The target was a DUF4314 domain-containing protein from unclassified Eubacteriales, and the binder was a 94-residue minibinder.

Target sequence: MRFPSEKAVEALRKQYPVGARVELVHMDDQYSKLKPGDRGYVEHIDDAGGLHVRWDSGSGLALDFFEDSYRLVTAEELEAEKAQAEQTQEENEDEDELEL

Starting binder sequence: SKKDKSMYVVIIDIDGFPSMAAVEKKDAEILIKKLGLKLDDDVVVLDLKEKKVLEKFKKEAGYKSKKEVKEALKKKGANKVIKELIKNIKKEAQ

The two are predicted to dock like this:
Amino acid sequence: MRFPSEKAVEALRKQYPVGARVELVHMDDQYSKLKPGDRGYVEHIDDAGGLHVRWDSGSGLALDFFEDSYRLVTAEELEAEKAQAEQTQEENEDEDELEL
Amino acid sequence: SKKDKSMYVVIIDIDGFPSMAAVEKKDAEILIKKLGLKLDDDVVVLDLKEKKVLEKFKKEAGYKSKKEVKEALKKKGANKVIKELIKNIKKEAQ
Repeated sequence: MRFPSEKAVEALRKQYPVGARVELVHMDDQYSKLKPGDRGYVEHIDDAGGLHVRWDSGSGLALDFFEDSYRLVTAEELEAEKAQAEQTQEENEDEDELEL
Repeated sequence: SKKDKSMYVVIIDIDGFPSMAAVEKKDAEILIKKLGLKLDDDVVVLDLKEKKVLEKFKKEAGYKSKKEVKEALKKKGANKVIKELIKNIKKEAQ
């Protein structure tokens, strides 16, 4: 595994703070069950530059500094996630009312 | 490679949402000179919020708009976008 400098790791930690919402952009599919578009929360960035994420899927797989691509989820996208979750909840409640 | 500073970090910051690329030192120097960027140790920030930087980036990479840049970063990832940019710059220098 390649070794980023301490300055590079520090830059990553400043840009991707603990608790940040992240999205996977690109990963070598041969070794991962994660897919582009998958999201999670940053747990920490280790000294080797690995991005440790609590993925929504339940995976704890860390992303590699050199081989993987990821980004922060935007405020607009966070709002869209909230709206979709609320819509799903309302649909389930309506279905329960219609059943006899 | 075990060489500590053989790879440099390029942070591509568009609208405050950074993407990450890794490049060799010689390629980082090419980006710094062509786009007028600052180097802090082995970190280069490609700040596409700055109009001058964005316009140079679009010209050298062949993008028509900021939207097209965002789509490329999302679809291909920062590493491929930066690799293609460096290749374009090298081709023009010959």

The target site comprised the N-terminal loop around Phe3, a helix bearing Lys7, Leu12 and Gln15, a loop presenting Phe65 and Phe66, and strands carrying Val25 and Ser69 through Leu72. All structures and changes in binding were predicted, not measured. The starting design, which had no reliable bound pose, was the initial baseline, and each candidate was built on the best design so far.

The first candidate, Phe17Gln, roughly matched the baseline in predicted binding. An aromatic ring in a binder loop became a polar amide, but neither version could be placed reliably on the target, leaving no contacts to compare. Phe17 stayed.

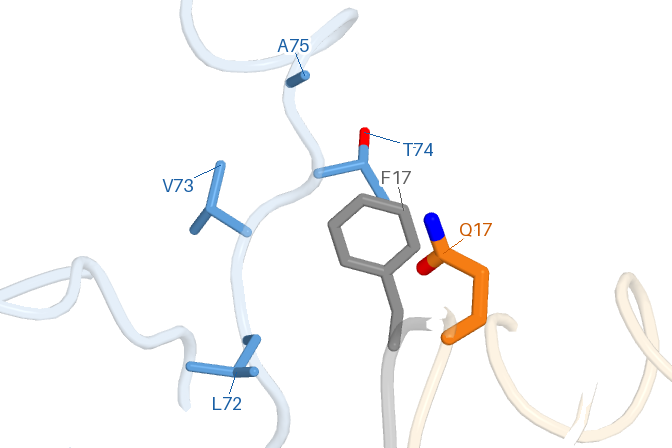
Phe17Gln near target Leu72, Val73 and Thr74, with the old side chain gray, the new one orange and target residues blue. Each close-up shows one of several predicted models, with close polar atoms joined by dashes; some don't hold up in repeat predictions, and the text doesn't count them.

With Pro18Lys and Ser19Met together, predicted affinity rose, and the binder took up a defined pose. Its loop residue Lys18 made a backbone hydrogen bond to target Tyr16, while Met19, on its second strand, lay against target Val25 and Arg71. Removing proline frees a backbone NH, and methionine offers more nonpolar surface than serine, so either replacement could have helped. Both entered the baseline.

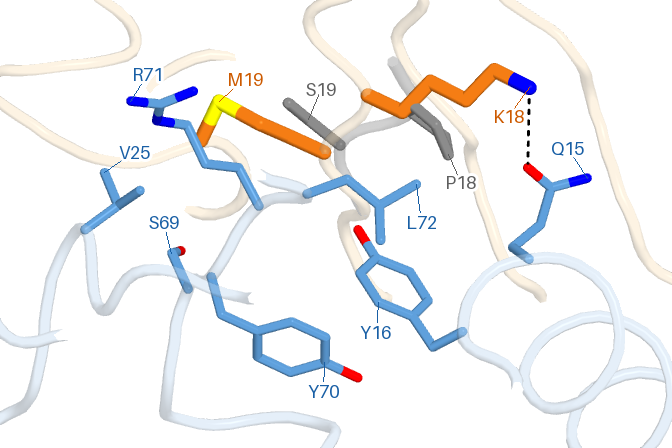
Pro18Lys and Ser19Met with target Gln15, Tyr16, Val25, Arg71 and Leu72.

Setting Lys75Pro against this baseline gave the predicted advantage to the baseline. Binder Lys75 had only grazed target His26, yet the pose became uncertain. It sat in the third helix, so disruption of the helical backbone by proline seemed a likelier cause than the loss of that contact.

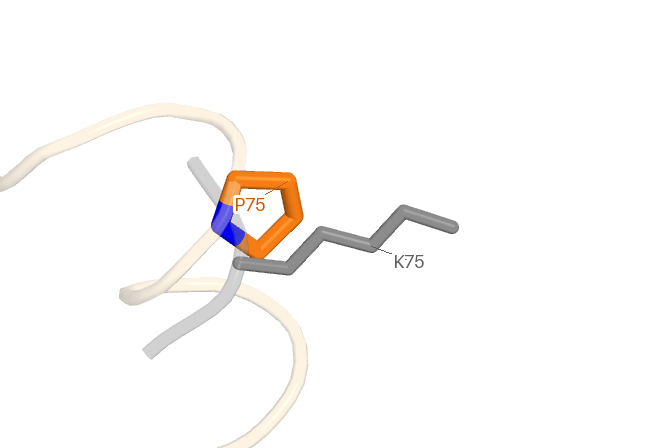
Lys75Pro in the binder, with no target residue close enough to draw.

Ser6Asn with Gly77Leu weakened predicted binding. Both positions were in binder loops, Ser6 resting on target Ser5 and Gly77 brushing target Val25, His26 and Ser69. No dependable pose remained. Leucine may have crowded a spot suited to glycine, but its effect could not be separated from that of the asparagine.

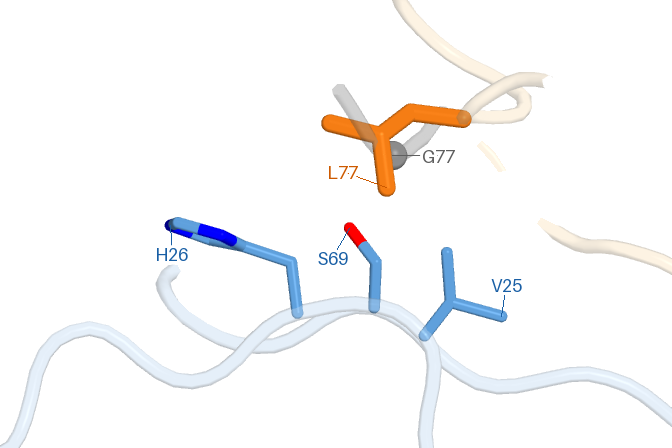
Gly77Leu beside target Val25, His26 and Ser69.

Met7Ser was predicted to perform about as well as the baseline. Binder Met7 had touched target Phe66 and formed main-chain hydrogen bonds with target Phe3 and Ser5. Serine lacked those bonds but lay against target Pro4 and Phe66, perhaps a compensating arrangement of the loop. Met7 was retained.

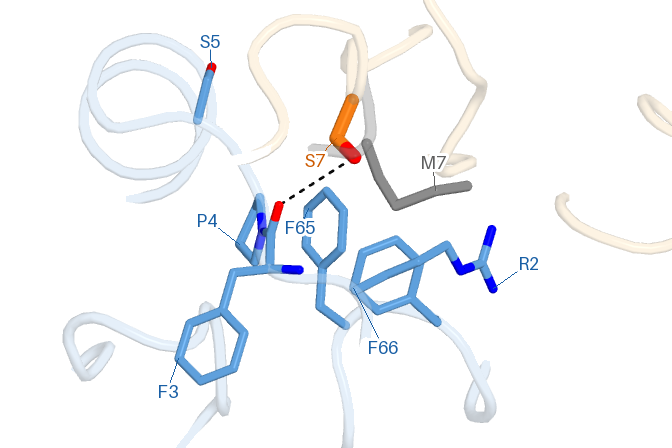
Met7Ser among target Phe3, Pro4, Ser5 and Phe66.

When the binder carried Asn79Asp, its predicted affinity fell. Asn79, in its fourth helix, had hydrogen-bonded to the backbone of target Phe66 and Asp68, and the candidate had no clear pose. Aspartate cannot donate a side-chain hydrogen bond, and its charge may also have been unwelcome near target Glu67 and Asp68.

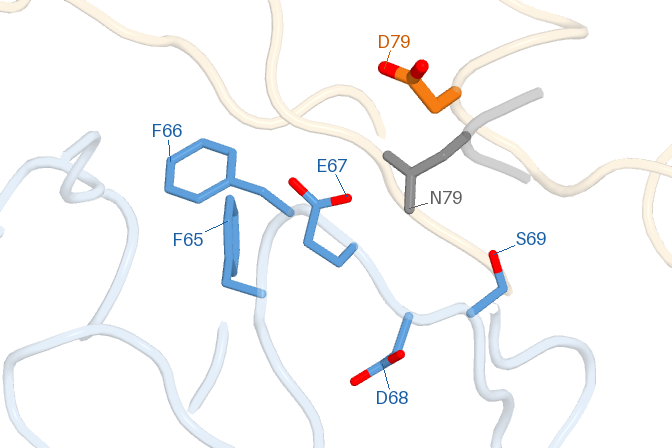
Asn79Asp beside target Phe66, Glu67 and Asp68.

Between Ala22Gln plus Asn79Ala and the baseline, the prediction favored the baseline. Binder Ala22, on the second strand, had sat against target Phe65 and Phe66, where a longer, polar glutamine might fit poorly. Alanine at binder position 79 also removed the amide that bonded to the target backbone. The pose became unreliable, though neither replacement could be blamed alone.

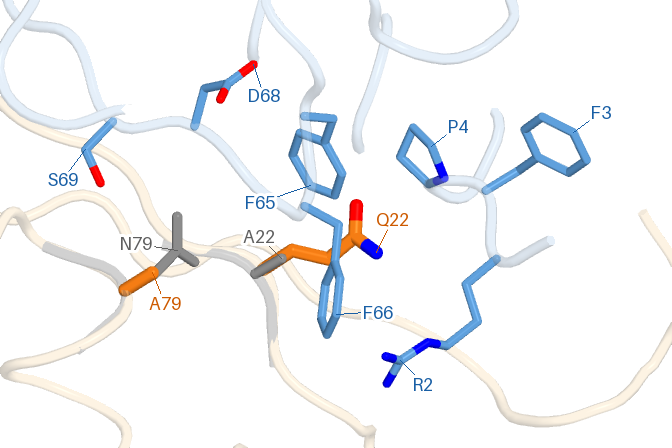
Ala22Gln and Asn79Ala laid onto the earlier design's pose, near target Phe65, Phe66 and Asp68.

Lys5Arg improved predicted binding and was carried forward. The binder's lysine had scarcely reached target Arg2, whereas arginine hydrogen-bonded to the backbone of target Asp47. Nearby, binder Asp4 settled against target Arg2, and both Asp4 and Ser6 gained main-chain hydrogen bonds with target Phe3. The guanidinium group plausibly anchored this loop so that the two N-terminal segments could pair.

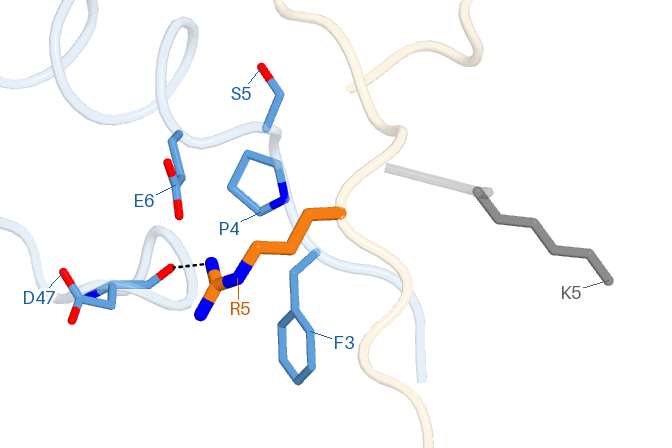
Lys5Arg near target Phe3, Pro4, Glu6 and Asp47, with the old binder laid onto the new pose.

The candidate combining Phe17Asn and Asp42Tyr was predicted to underperform the new baseline by a wide margin. Binder Phe17 had leaned on target Thr74, while binder Asp42 had hydrogen-bonded to target Ser5 and contacted Lys7. No convincing pose survived. Losing a ring in one loop, forcing a ring into the other, or both could have been responsible.

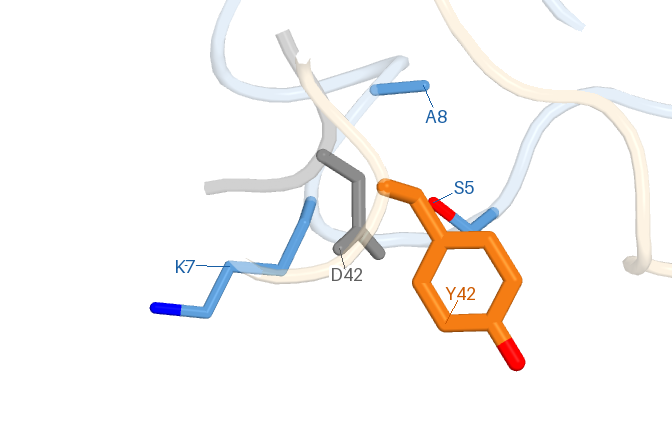
Asp42Tyr beside target Ser5, Lys7 and Ala8.

With Asp42Gln alone, computed affinity dropped. Glutamine kept the hydrogen bond to target Ser5 but not the packing against Ser5 and Lys7, and binder Phe17 lost touch with target Thr74. A short, negative side chain probably suited the start of the target helix, next to a lysine, better than a longer neutral one.

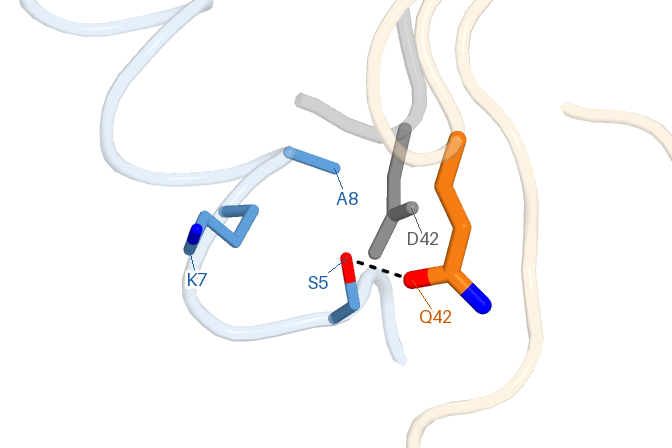
Asp42Gln with target Ser5, Lys7 and Ala8.

Comparing Val9Arg with the baseline left the baseline far ahead in predicted binding. Val9, on the binder's first strand, had nestled against target Leu12 and Phe65. Arginine brought length and charge to that hydrophobic patch, which likely explained why the binder could no longer be placed with confidence.

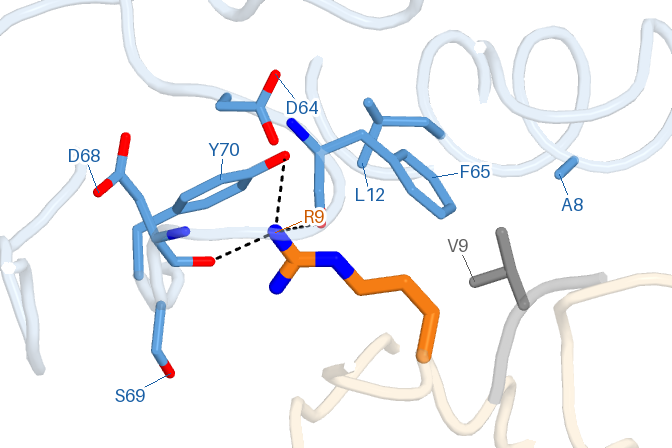
Val9Arg among target Leu12, Phe65 and Tyr70.

Ala22Pro greatly improved predicted binding and joined the baseline. Proline met the same target rings as alanine, Phe65 and Phe66. Elsewhere, binder Arg5 gained contact with target Phe3, binder Met19 reached target Tyr70, and binder Phe17 exchanged its contact with target Thr74 for a main-chain hydrogen bond with Leu72. Binder Asp42 lost its packing on target Ser5 but kept the hydrogen bond. The compact, rigid ring may have fitted the aromatic pair better and reseated the binder.

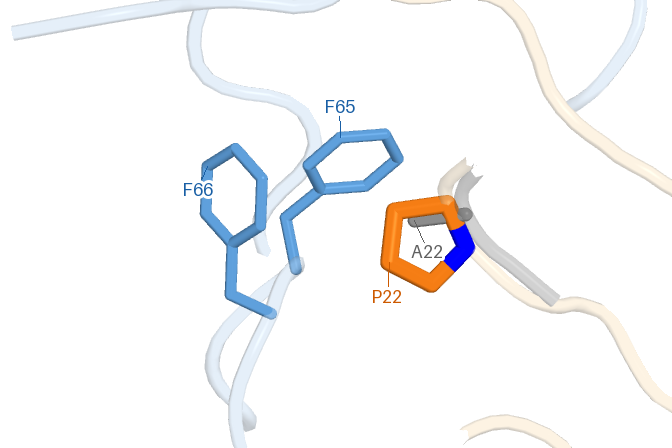
Ala22Pro against target Phe65 and Phe66.

Asp42Ile fell far short of that baseline in the prediction. Isoleucine still touched target Lys7 but gave up the Ser5 hydrogen bond and the Ala8 contact. Although binder Met7 and Met20 found new packing, binder Asp4 and Arg5 lost contacts with the target's N-terminal loop. Aspartate apparently helped hold this end of the interface in register.

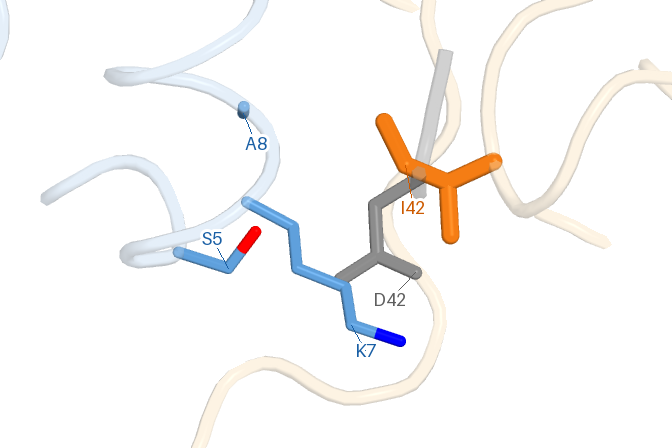
Asp42Ile near target Ser5, Lys7 and Ala8.

With Ser6Lys and Asn79Ala, expected affinity held about steady, and neither was kept. Binder Lys6 lay against target Phe3 and Ser5, in place of serine's main-chain bond to Phe3, while binder Ala79 lost the bond to target Phe66. Binder Asp4 also lost contacts, but new main-chain bonds joined binder Lys3 to target Met1, and binder Arg5 to target Met1 and Phe3. This shifted pairing may have offset the losses.

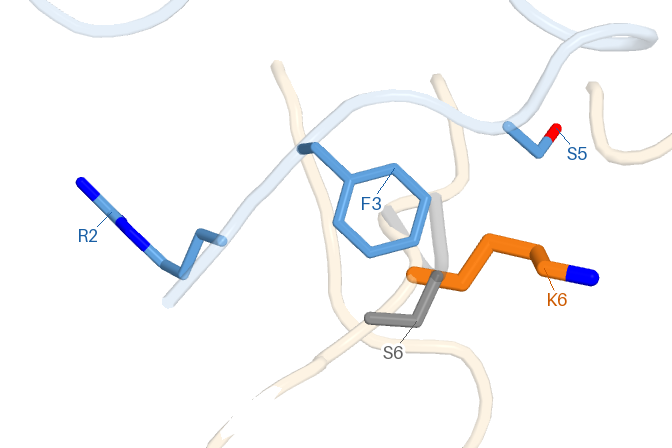
Ser6Lys beside target Arg2, Phe3 and Ser5.

For Ile11Tyr with Lys18Tyr, the predicted advantage lay heavily with the baseline. Binder Tyr11 preserved isoleucine's contact with target Gln15 and added a hydrogen bond to it. Binder Tyr18 still met target Tyr16 and Leu72, but lacked lysine's hydrogen bond to Gln15 and its main-chain bond with Leu72. Contacts with target Phe3 and Pro4 were also lost, and a new salt bridge from binder Lys74 to target Glu77 evidently did not compensate. Either bulky ring could have displaced the binder.

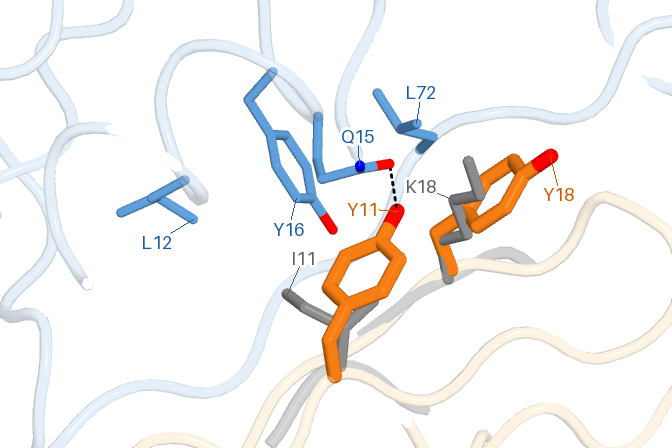
Ile11Tyr and Lys18Tyr with target Leu12, Gln15, Tyr16 and Leu72.

Lys70Leu weakened modelled binding. Neither side chain at this position in the binder's third helix made a persistent target contact. Binder Asp4 gained a salt bridge to target Arg2, while binder Arg5, Phe17 and Met19 lost interactions with target Phe3, Leu72 and Tyr70, respectively. Local contacts did not explain these distant changes.

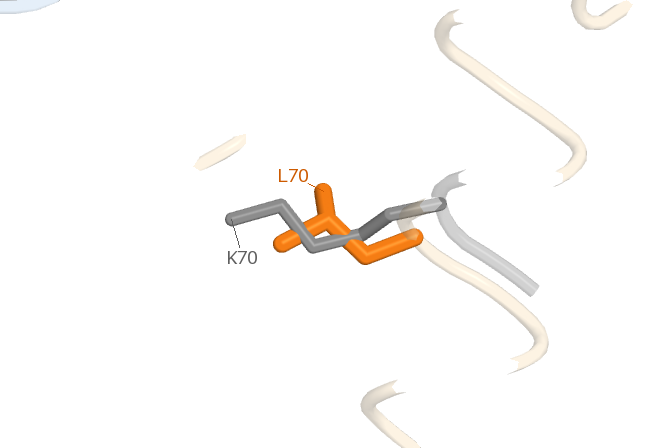
Lys70Leu in the binder, with no target residue within drawing distance.

Lys18Asp with Met19Ser was predicted to perform far below the baseline, and it yielded no trustworthy pose. Binder Lys18 had hydrogen-bonded with target Gln15, Tyr16 and Leu72, and binder Met19 had covered target Val25, Tyr70 and Arg71. Aspartate reversed the charge and shortened the reach, while serine removed nonpolar bulk, and either might have undone this patch.

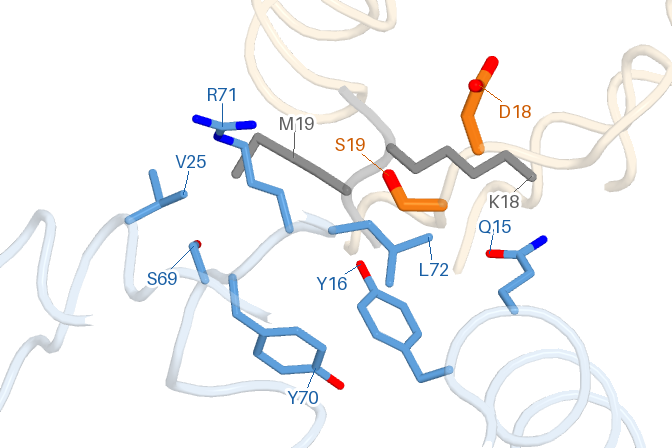
Lys18Asp and Met19Ser among target Gln15, Tyr16, Val25, Tyr70, Arg71 and Leu72.

When the binder carried Met19Asn and Asp41Glu, predicted affinity fell sharply. Asn19 left methionine's patch on the target strands and merely skimmed target Gln15. At binder loop position 41, faint contacts with target Lys7, Ala8 and Ala11 became a faint one with Ser5. Binder Val9 also came away from target Leu12. Methionine had been much more engaged than aspartate, making its loss the likelier cause, though it was not tested alone.

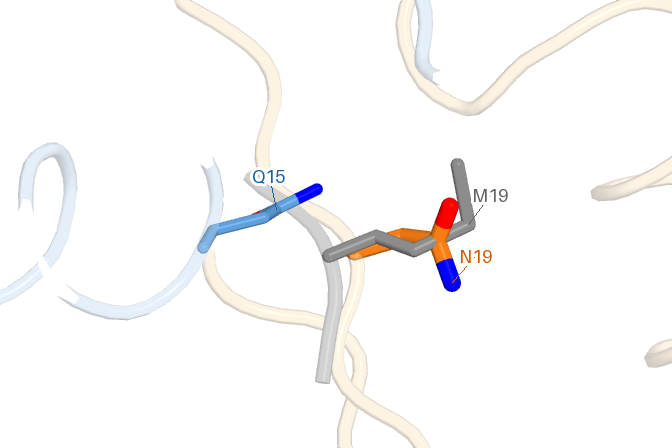
Met19Asn near target Gln15, with the old binder laid onto the new pose.

Weighed against Lys58Leu, the baseline held the predicted advantage. Position 58, in the binder's second helix, had no lasting target contact before or after. Even so, binder Arg5 lost its packing on target Phe3, and binder Phe17 and Lys18 lost backbone bonds to target Leu72 and Tyr16, respectively. The cause was presumably indirect.

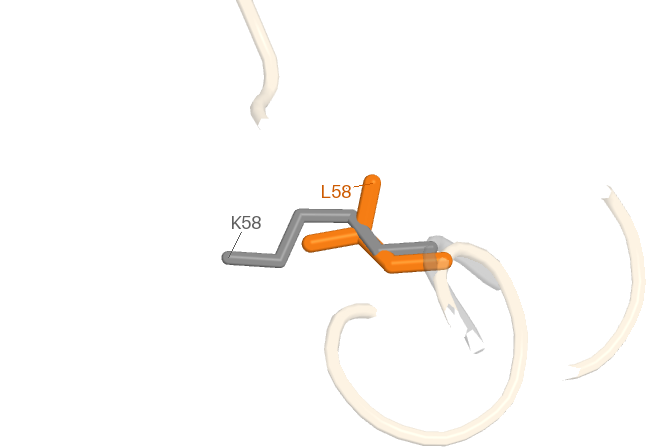
Lys58Leu in the binder, with no target residue near enough to show.

The best design overall carried Lys5Arg, Pro18Lys, Ser19Met and Ala22Pro. It had a confidently modelled interface and was predicted to bind far better than the start.

Final binder sequence: SKKDRSMYVVIIDIDGFKMMAPVEKKDAEILIKKLGLKLDDDVVVLDLKEKKVLEKFKKEAGYKSKKEVKEALKKKGANKVIKELIKNIKKEAQ

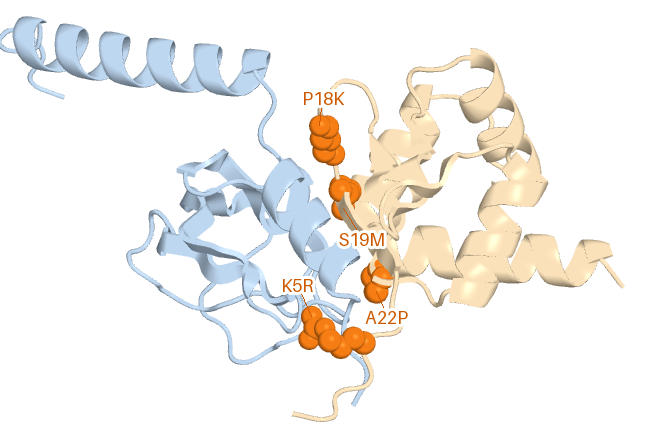
The whole final complex, with the target pale blue, the binder pale orange and side chains that differ from the start as orange spheres.

The predictions favored a binder that covered this target's hydrophobic surface with nonpolar side chains: valine at position 9 against target Leu12 and Phe65, proline at 22 against target Phe65 and Phe66, and methionine at 19 across target Val25, Tyr70 and Arg71. Binder Met7 and Met20 added to this packing, although serine was tolerated at 7 in an earlier baseline and 20 was never varied. Around that center, they favored arginine at binder position 5 for bonding to the target backbone, aspartate at 42 beside target Ser5 and Lys7, and lysine at 18 near target Gln15, with main-chain pairing to target Phe3 and Leu72. Binder positions 18 and 19 were only ever changed in combinations, so their separate contributions remained uncertain.

The predictions disfavored arginine at binder position 9, larger neutral residues at 42, aspartate at 79, and combinations that put a short polar residue at 19. They also went against proline at 75 and leucine at 58 or 70, helical positions where the binder's lysines were better left alone despite making little or no contact with the target.